# Designing a minibinder against a commelinid protein-tyrosine-phosphatase

The target is a protein-tyrosine-phosphatase from commelinids, possibly a single domain of it: MSMPEAGQAAERDERGRDDYEQQQARVLVALMQSFCAARYRKADNTPCPIEQGLYLGSVGAALNKEALKSLNITHILIVARSLSPAFPAEFNYKKIEVLDSPDTDLLKHFDECFSFIDEAISSGGNVLVHCFAGRSRSVTIVVAYLMKKHQMSLESALSLVRSKRPQLAPNEGFISQLENFDKSLQGWGVSHLQAPRRSSLDKDNATQSSSALRATSAGDAGACADTVNPGELLILLPSLNQTNPTIVYFFCVTSVIRFYLHLHCKAGTKHNLRSWTRSCTLRALD

The starting design is a 66-residue minibinder: MRDDRDDRDDREERFERLLRKAAEQFARFEQAERRWLRRTGGPPTSEEEFLEMMKNGGVNFQYLLQ

Backbone model:
Amino acid sequence: MSMPEAGQAAERDERGRDDYEQQQARVLVALMQSFCAARYRKADNTPCPIEQGLYLGSVGAALNKEALKSLNITHILIVARSLSPAFPAEFNYKKIEVLDSPDTDLLKHFDECFSFIDEAISSGGNVLVHCFAGRSRSVTIVVAYLMKKHQMSLESALSLVRSKRPQLAPNEGFISQLENFDKSLQGWGVSHLQAPRRSSLDKDNATQSSSALRATSAGDAGACADTVNPGELLILLPSLNQTNPTIVYFFCVTSVIRFYLHLHCKAGTKHNLRSWTRSCTLRALD
Amino acid sequence: MRDDRDDRDDREERFERLLRKAAEQFARFEQAERRWLRRTGGPPTSEEEFLEMMKNGGVNFQYLLQ
Repeated sequence: MSMPEAGQAAERDERGRDDYEQQQARVLVALMQSFCAARYRKADNTPCPIEQGLYLGSVGAALNKEALKSLNITHILIVARSLSPAFPAEFNYKKIEVLDSPDTDLLKHFDECFSFIDEAISSGGNVLVHCFAGRSRSVTIVVAYLMKKHQMSLESALSLVRSKRPQLAPNEGFISQLENFDKSLQGWGVSHLQAPRRSSLDKDNATQSSSALRATSAGDAGACADTVNPGELLILLPSLNQTNPTIVYFFCVTSVIRFYLHLHCKAGTKHNLRSWTRSCTLRALD
Repeated sequence: MRDDRDDRDDREERFERLLRKAAEQFARFEQAERRWLRRTGGPPTSEEEFLEMMKNGGVNFQYLLQ
């Protein structure tokens, strides 16, 4: 998204919002959807390395910006209906809007997903493939990718992914689709002439334990919010957004979440409640 | 000059209204979580349960776009 050039009046909709304000609302919706979903994935918030350049995870990993940055994630593939890009100014996103249902046709999306993964790796970046729980939809895409990329059998590809993410559980319809895909790959090639590789990258390129992934602190973004008035900061954000769109996303997300947490904090401190009780917004939440 | 201040005030009011709508939806989300926990004994464990919890709680983030 880019701002109109200087001297161009922004178009307004029937509610008086210009294109920039409409985009702000869309970003806020996406971040709220992702934040609410990620609350159930707190213990599962780190991308799992599958092979060089390819990571798999839940929505919790997708919201762990420090981990994404430290792993040089540049591309994020969302395989879910209820999740939206959390940091669209900082990562390249592709979204496949599907439910985790045996009736869902994932097979028809394989080629576009593979192209997106290949684009990330060939450009020198890394890709996270994720869904809600990181157990079914995203697993199916990653397994299918390994089967095609490395000419692995379904059994070998599943075994590799299970060794990296033991909680995998693709639904039975996705297993059937992977079996069909396996047959189609065998029908155009002789991929089984060599023993399937388990992933030599896993044995030879294991550089660090998961403790290295914890070296990036999660505390930076949250430290500044205690004194911030969200409405005043967001007046300044349009000017800053022309130079750094990440600041807009940061303030929108942190302002809404901190504002809501202040309203629902049960710590008993009257200062948090008192600082916000003058607003009609606070009364509406009580 | 009044036009510039009036436009700034209107933008601030629209943004504050957006934040208020977001806070209302988040409050509904928190209530939906409490009702879900009482009824089922635990948090939602799948996307389907999460979406059901949201629907039963009347949580609709698309409302922010209206």

Nothing here was measured by experiment, so every structure and every effect on binding is a computational prediction.

## Phe61 to Tyr

Is the binder predicted to bind the target better with Phe61 changed to Tyr?

No, worse. In the starting design, Phe61 sits in the binder's third helix and rests against Met32, Gln33 and Cys36 on a target helix. Tyrosine keeps the ring but adds a hydroxyl at its tip. The mutant cannot be placed reliably on the target, so its contacts are unknown. A reasonable inference is that this largely nonpolar patch offers the hydroxyl too little room, or no partner to replace the water it must shed.

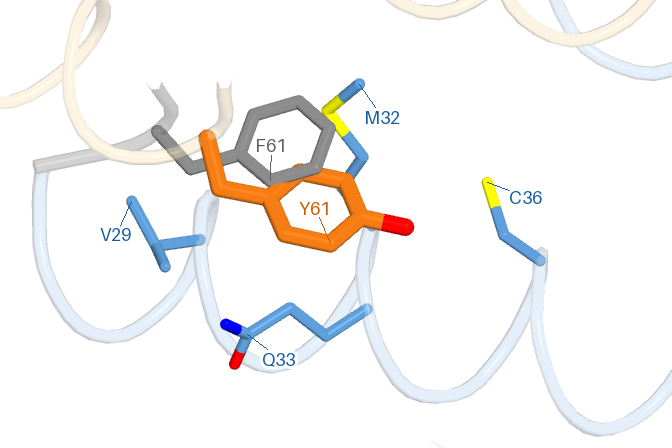
The Phe61 to Tyr swap, with the old side chain in gray, the new one in orange, and the target's Val29, Met32, Gln33 and Cys36 in blue. In every panel, a dashed line is a polar contact in that particular model; some don't hold up in repeat predictions, and the text doesn't count them.

## Glu33 to Val

Does changing Glu33 to Val undermine what the best design so far is predicted to do well?

Yes, it undermines it badly. Glu33, in the binder's first helix, forms a salt bridge with the target's Arg39 and a hydrogen bond with its Tyr40. Valine's short, uncharged side chain can do neither, and its branching close to the backbone is less favorable in a helix. No dependable model of the complex emerges, but losing those polar links is the likeliest cause.

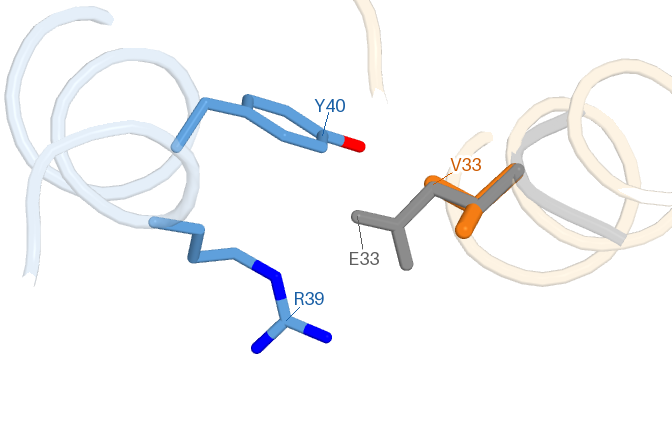
Glu33 to Val beside the target's Arg39 and Tyr40, with the mutant laid onto the earlier design's pose.

## Leu65 to Trp

Does swapping Leu65 for Trp cost us anything in predicted binding?

Yes, a great deal of binding is lost. Leu65, in the binder's third helix, nestles against the target's Ala25, Arg26 and Val29, while its backbone hydrogen-bonds to the target's Arg17. Tryptophan is also hydrophobic, but its double ring is much larger and rigid. Where the mutant would sit is uncertain. The result suggests that a spot which fits leucine cannot take that much bulk.

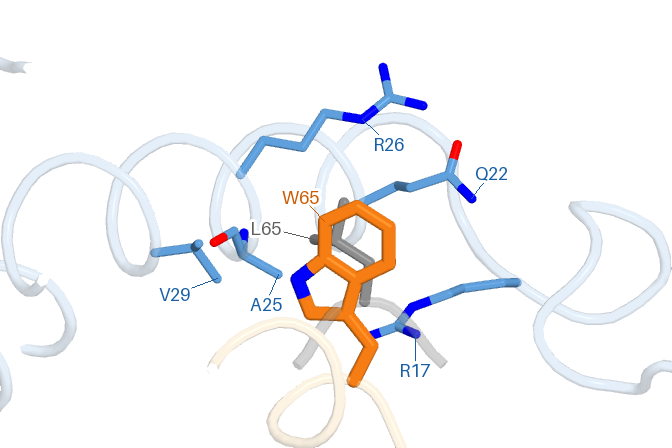
Leu65 to Trp, shown with the target's Arg17, Gln22, Ala25, Arg26 and Val29.

## Arg11 to Asn

Does the Arg11 to Asn mutant gain or lose predicted affinity compared with the best design so far?

It loses affinity. From the binder's first helix, Arg11 forms salt bridges with the target's Asp18 and Glu21 and also lies against Glu21. Asparagine is polar, but it is neutral and much shorter. The mutant's position on the target is unresolved, so we can only infer that this acidic patch favors arginine's charge and reach.

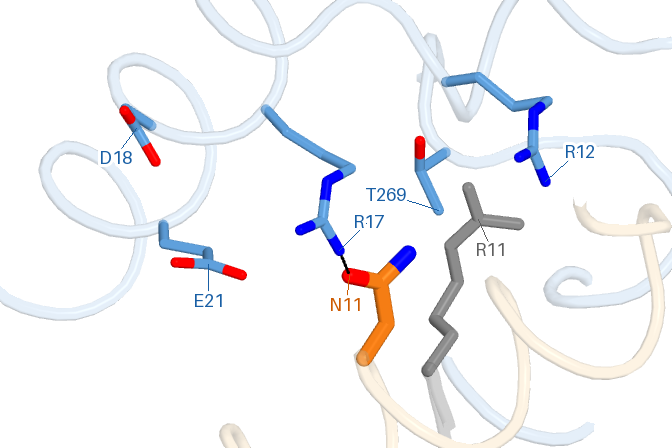
Arg11 to Asn, shown with the target's Arg12, Arg17, Asp18, Glu21 and Thr269.

## Gln66 to Phe

Does the binder bind better in the model when Gln66 becomes Phe?

No, about the same. Gln66 is the binder's last residue, just past the third helix, and only brushes the target's Arg15 and Arg17. In the mutant the binder settles a little differently: the backbone of Phe66 hydrogen-bonds to Arg15, and the binder's Phe29 comes to rest on the target's Tyr40. These additions bring no clear benefit. A backbone bond needs no aromatic ring, and a chain end is probably too mobile to contribute much. The design keeps Gln66.

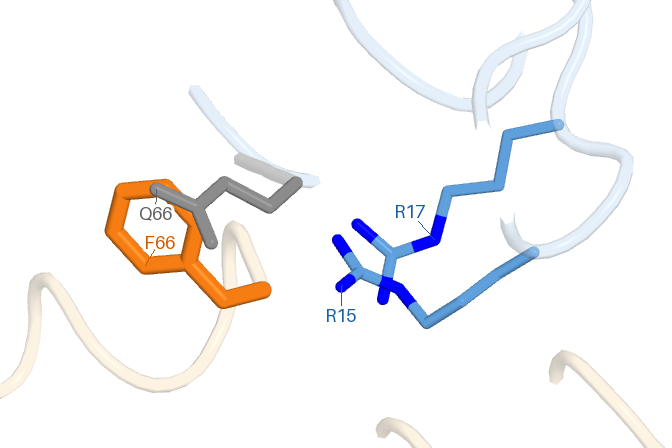
Gln66 to Phe near the target's Arg15 and Arg17.

## Phe61 to Gln

Is the predicted binding of the best design so far undermined by changing Phe61 to Gln?

Yes, severely. Glutamine replaces the binder's ring against the target's Met32, Gln33 and Cys36 with a flexible, polar side chain, and the prediction offers no trustworthy arrangement of the two proteins. Tyrosine, which keeps the ring, does less harm here than glutamine. Together the two swaps suggest that the site rewards a broad nonpolar surface and tolerates polar groups poorly.

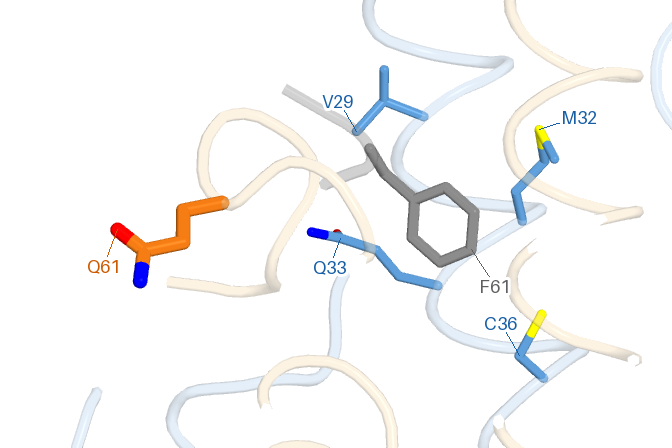
Phe61 to Gln with the target's Val29, Met32, Gln33 and Cys36, the mutant overlaid on the earlier design's pose.

## Ala22 to Ser

Is there a cost in computed binding when Ala22 becomes Ser?

Yes, binding is lost. Ala22, in the binder's first helix, presses its methyl group against the target's Met32. Serine adds just a hydroxyl, yet the mutant has no well-defined place on the target. Burying a polar group against methionine is a plausible penalty, and serine also supports a helix less well than alanine does.

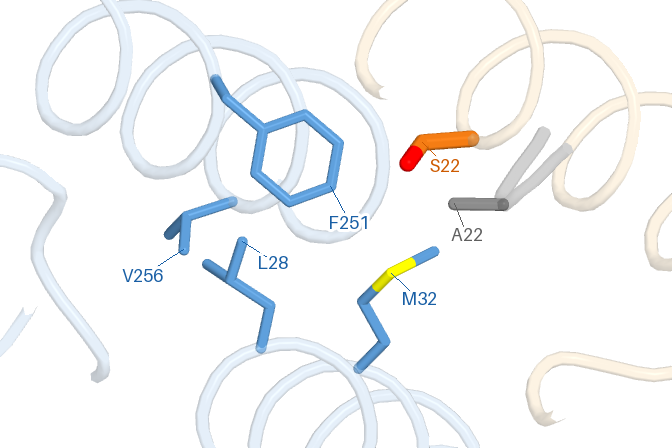
Ala22 to Ser, shown with the target's Leu28, Met32, Phe251 and Val256.

## Glu24 to Ala

With Glu24 changed to Ala, is the binder expected to gain or lose affinity?

Neither; predicted affinity is conserved. Position 24 lies in the binder's first helix, and neither residue makes lasting contact with the target. The binder's placement changes, bringing its Arg11 near the like-charged Arg17 of the target, but with no evident penalty. The glutamate appears to matter little to the interface, and the swap is not carried forward.

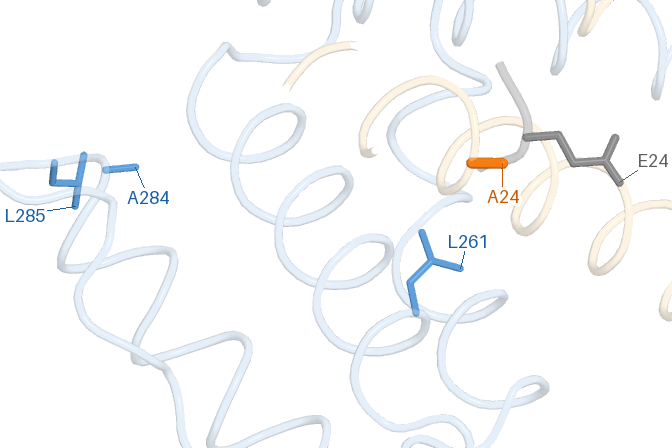
Glu24 to Ala, shown with the target's Leu261, Ala284 and Leu285.

## Glu47 to Pro

Does Pro in place of Glu47 make for better predicted binding?

No, far worse. Glu47, in the binder's second helix, forms a salt bridge with the target's Arg137, hydrogen-bonds to both the backbone and side chain of its Ser82, and lies against its Phe132. Proline has no carboxylate to maintain the polar bonds, and it also constrains the backbone. With no credible model of the bound mutant, this swap alone cannot tell those effects apart.

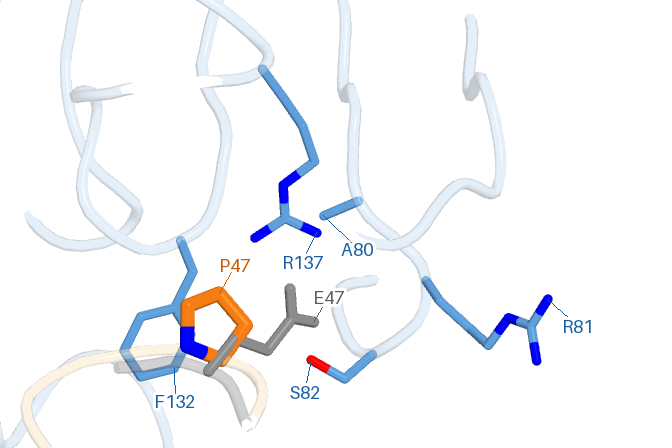
Glu47 to Pro with the target's Ala80, Arg81, Ser82, Phe132 and Arg137, the mutant placed on the earlier design's pose.

## Leu51 to Asn

Does changing Leu51 to Asn undermine the modelled binding of the best design so far?

No, it keeps pace. Leu51, in the binder's second helix, merely grazes the target's Ser82 and Leu99. With asparagine the binder repositions, and this residue has no persistent contact with the target. Trading a nonpolar side chain for a polar one seems harmless when so little of it touches the other protein. With nothing gained, Leu51 stays.

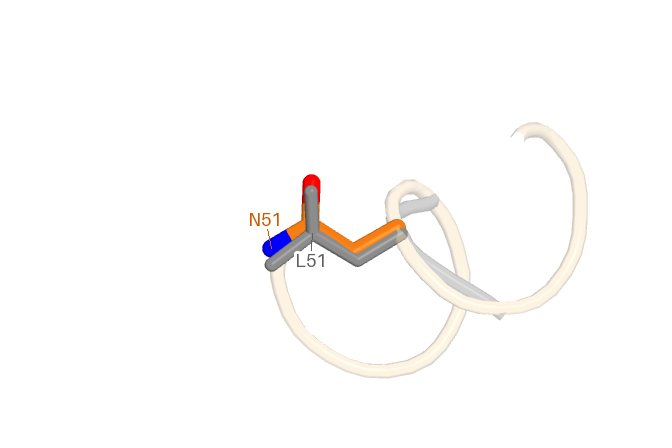
Leu51 to Asn, with the old binder laid onto the new pose and no target residue close enough to draw.

## Arg20 to Lys

Do we give up any predicted binding by swapping Arg20 for Lys?

No cost; binding holds. Neither residue at this position in the binder's first helix engages the target consistently, and the swap preserves the positive charge. The binder does shift, and its Phe26 loses touch with the target's Met32, without a noticeable effect on the outcome. The design retains Arg20.

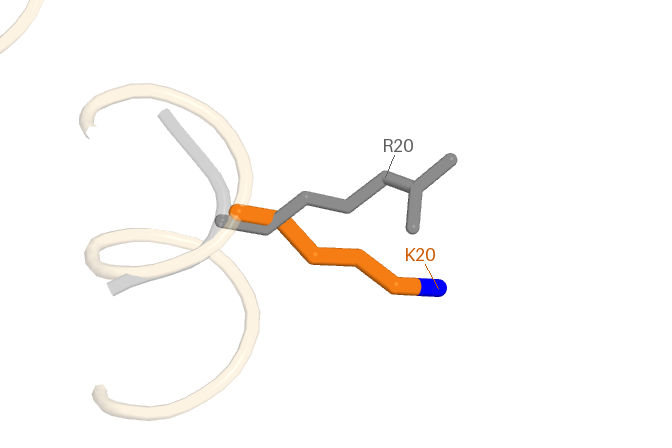
Arg20 to Lys, with the old binder overlaid on the new pose and no target residue near enough to show.

## Glu33 to Trp

Does the Glu33 to Trp mutant gain or lose computed affinity relative to the best design so far?

It loses affinity, by a wide margin. Tryptophan cannot reproduce the binder's salt bridge to the target's Arg39, nor accept a hydrogen bond from its Tyr40 as glutamate can. In principle its ring could stack on either residue, but the prediction finds no convincing way to seat the mutant. Since small valine and large tryptophan both fare so poorly, the missing carboxylate is a better explanation than size.

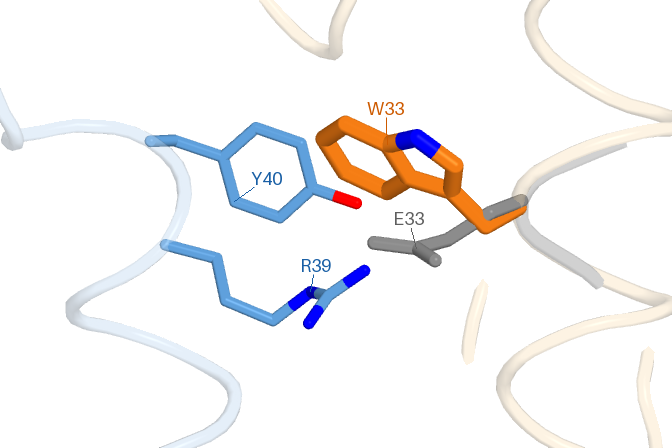
Glu33 to Trp beside the target's Arg39 and Tyr40, with the mutant superimposed on the earlier design's pose.

## Glu47 to Leu

Is the target predicted to be bound better with the binder's Glu47 changed to Leu?

No, much worse. Leucine suits a helix and might still lean on the target's Phe132, but it cannot pair with Arg137 or hydrogen-bond to Ser82. How this mutant meets the target remains unclear. Because leucine shares proline's outcome without constraining the backbone, the common cause is probably the loss of glutamate's charge and hydrogen bonds.

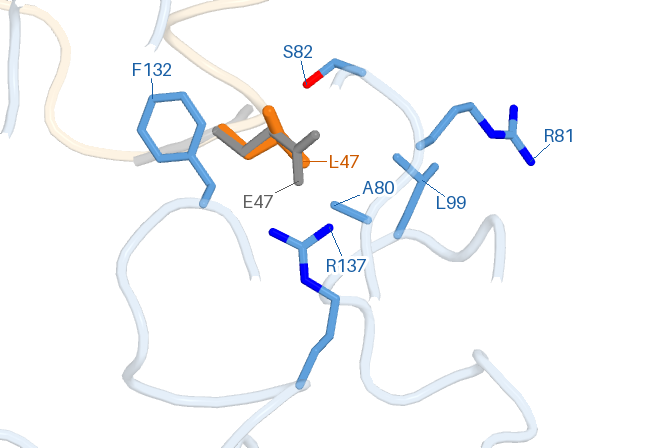
Glu47 to Leu with the target's Ala80, Arg81, Ser82, Leu99, Phe132 and Arg137, the mutant laid onto the earlier design's pose.

## Phe26 to Leu

Does changing Phe26 to Leu undermine the predicted strengths of the best design so far?

No, it builds on them substantially. Phe26, in the binder's first helix, lies against the target's Met32 and Cys36. Leu26 keeps the contact with Met32, gives up Cys36 and meets the target's Phe250. The binder also resettles. Its Glu47 gains a hydrogen bond to the backbone of the target's Arg81 and rests against Ser82, while its Leu64 reaches Met32.

Because these gains are spread across the binder's helices, the smaller, more flexible leucine may let the whole binder sit more snugly while keeping this spot nonpolar. This mutant becomes the best design so far.

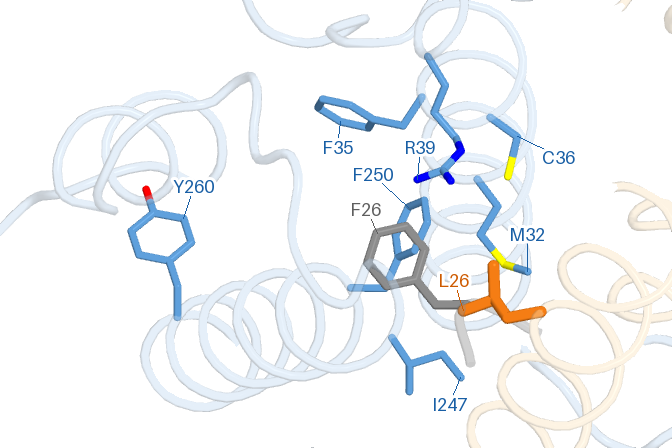
Phe26 to Leu among the target's Met32, Phe35, Cys36, Arg39, Ile247, Phe250 and Tyr260.

## Thr45 to Asp

Does swapping Thr45 for Asp, in the design carrying Leu26, cost any predicted binding?

No, it gains binding. Thr45 sits in the loop leading into the binder's second helix, where its backbone hydrogen-bonds to the target's Arg41. Asp45 keeps that bond and adds salt bridges with the target's Arg41 and Arg135. As the binder adjusts, its Glu16 also pairs with the target's Arg274. The likely reason for the gain is that a negative charge now answers arginines that neutral threonine could not pair with. The swap is kept.

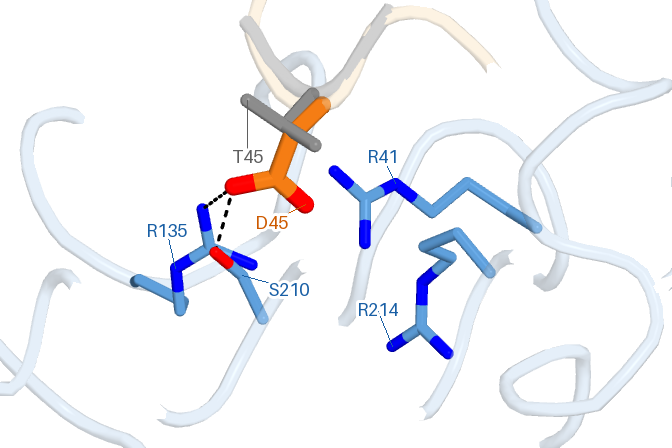
Thr45 to Asp with the target's Arg41, Arg135, Ser210 and Arg214, the old binder laid onto the new pose.

## The resulting design

The best design overall combines Phe26 to Leu with Thr45 to Asp. It is predicted to bind far better than the starting design, and its interface is modelled with confidence.

Its sequence is: MRDDRDDRDDREERFERLLRKAAEQLARFEQAERRWLRRTGGPPDSEEEFLEMMKNGGVNFQYLLQ

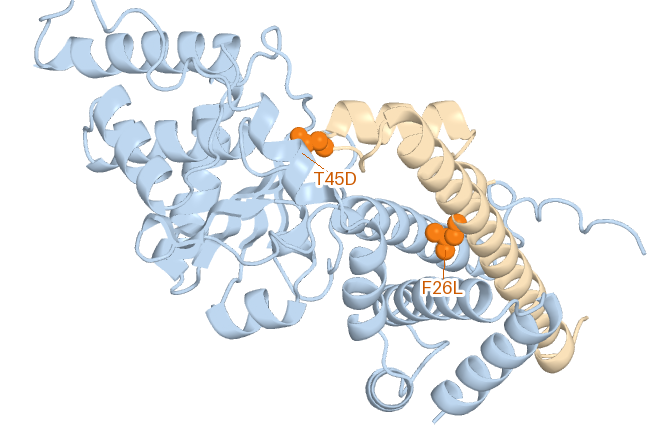
The whole final complex, with the target in pale blue, the binder in pale orange and the side chains that differ from the start as orange spheres.

## What this target wants from a binder

The predictions favor well-fitted nonpolar side chains along the target helix that runs from Ala25 to Tyr40. The binder covers it with Leu18, Ala22, Leu26, Phe29, Phe50, Phe61, Leu64 and Leu65, while its Pro43, Pro44 and Met53 gather around the target's Tyr40. Of those tested, the preferred residues are alanine at 22, leucine at 26 and 65, and phenylalanine at 61.

They also favor acidic residues facing the target's arginines. The binder's Glu33 pairs with Arg39, its Asp45 with Arg41 and Arg135, and its Glu47 with Arg137, while also hydrogen-bonding to the loop at Arg81 and Ser82. The binder's Glu12 and Glu16 meet the target's Arg278 and Arg274, though neither was tested. Near the target's Glu21 the preference reverses. The binder's Arg14 supplies that salt bridge in the final model, and arginine is favored over asparagine at 11 in the starting design, although Arg11 is not among the final contacts.

The predictions argue against polar groups at binder positions 22 and 61, extra bulk at 26 and 65, and removing the carboxylate at 33 or 47. The swaps tried at 20, 24, 51 and 66, which touch the target lightly or not at all in the starting design, leave predicted binding about where it was.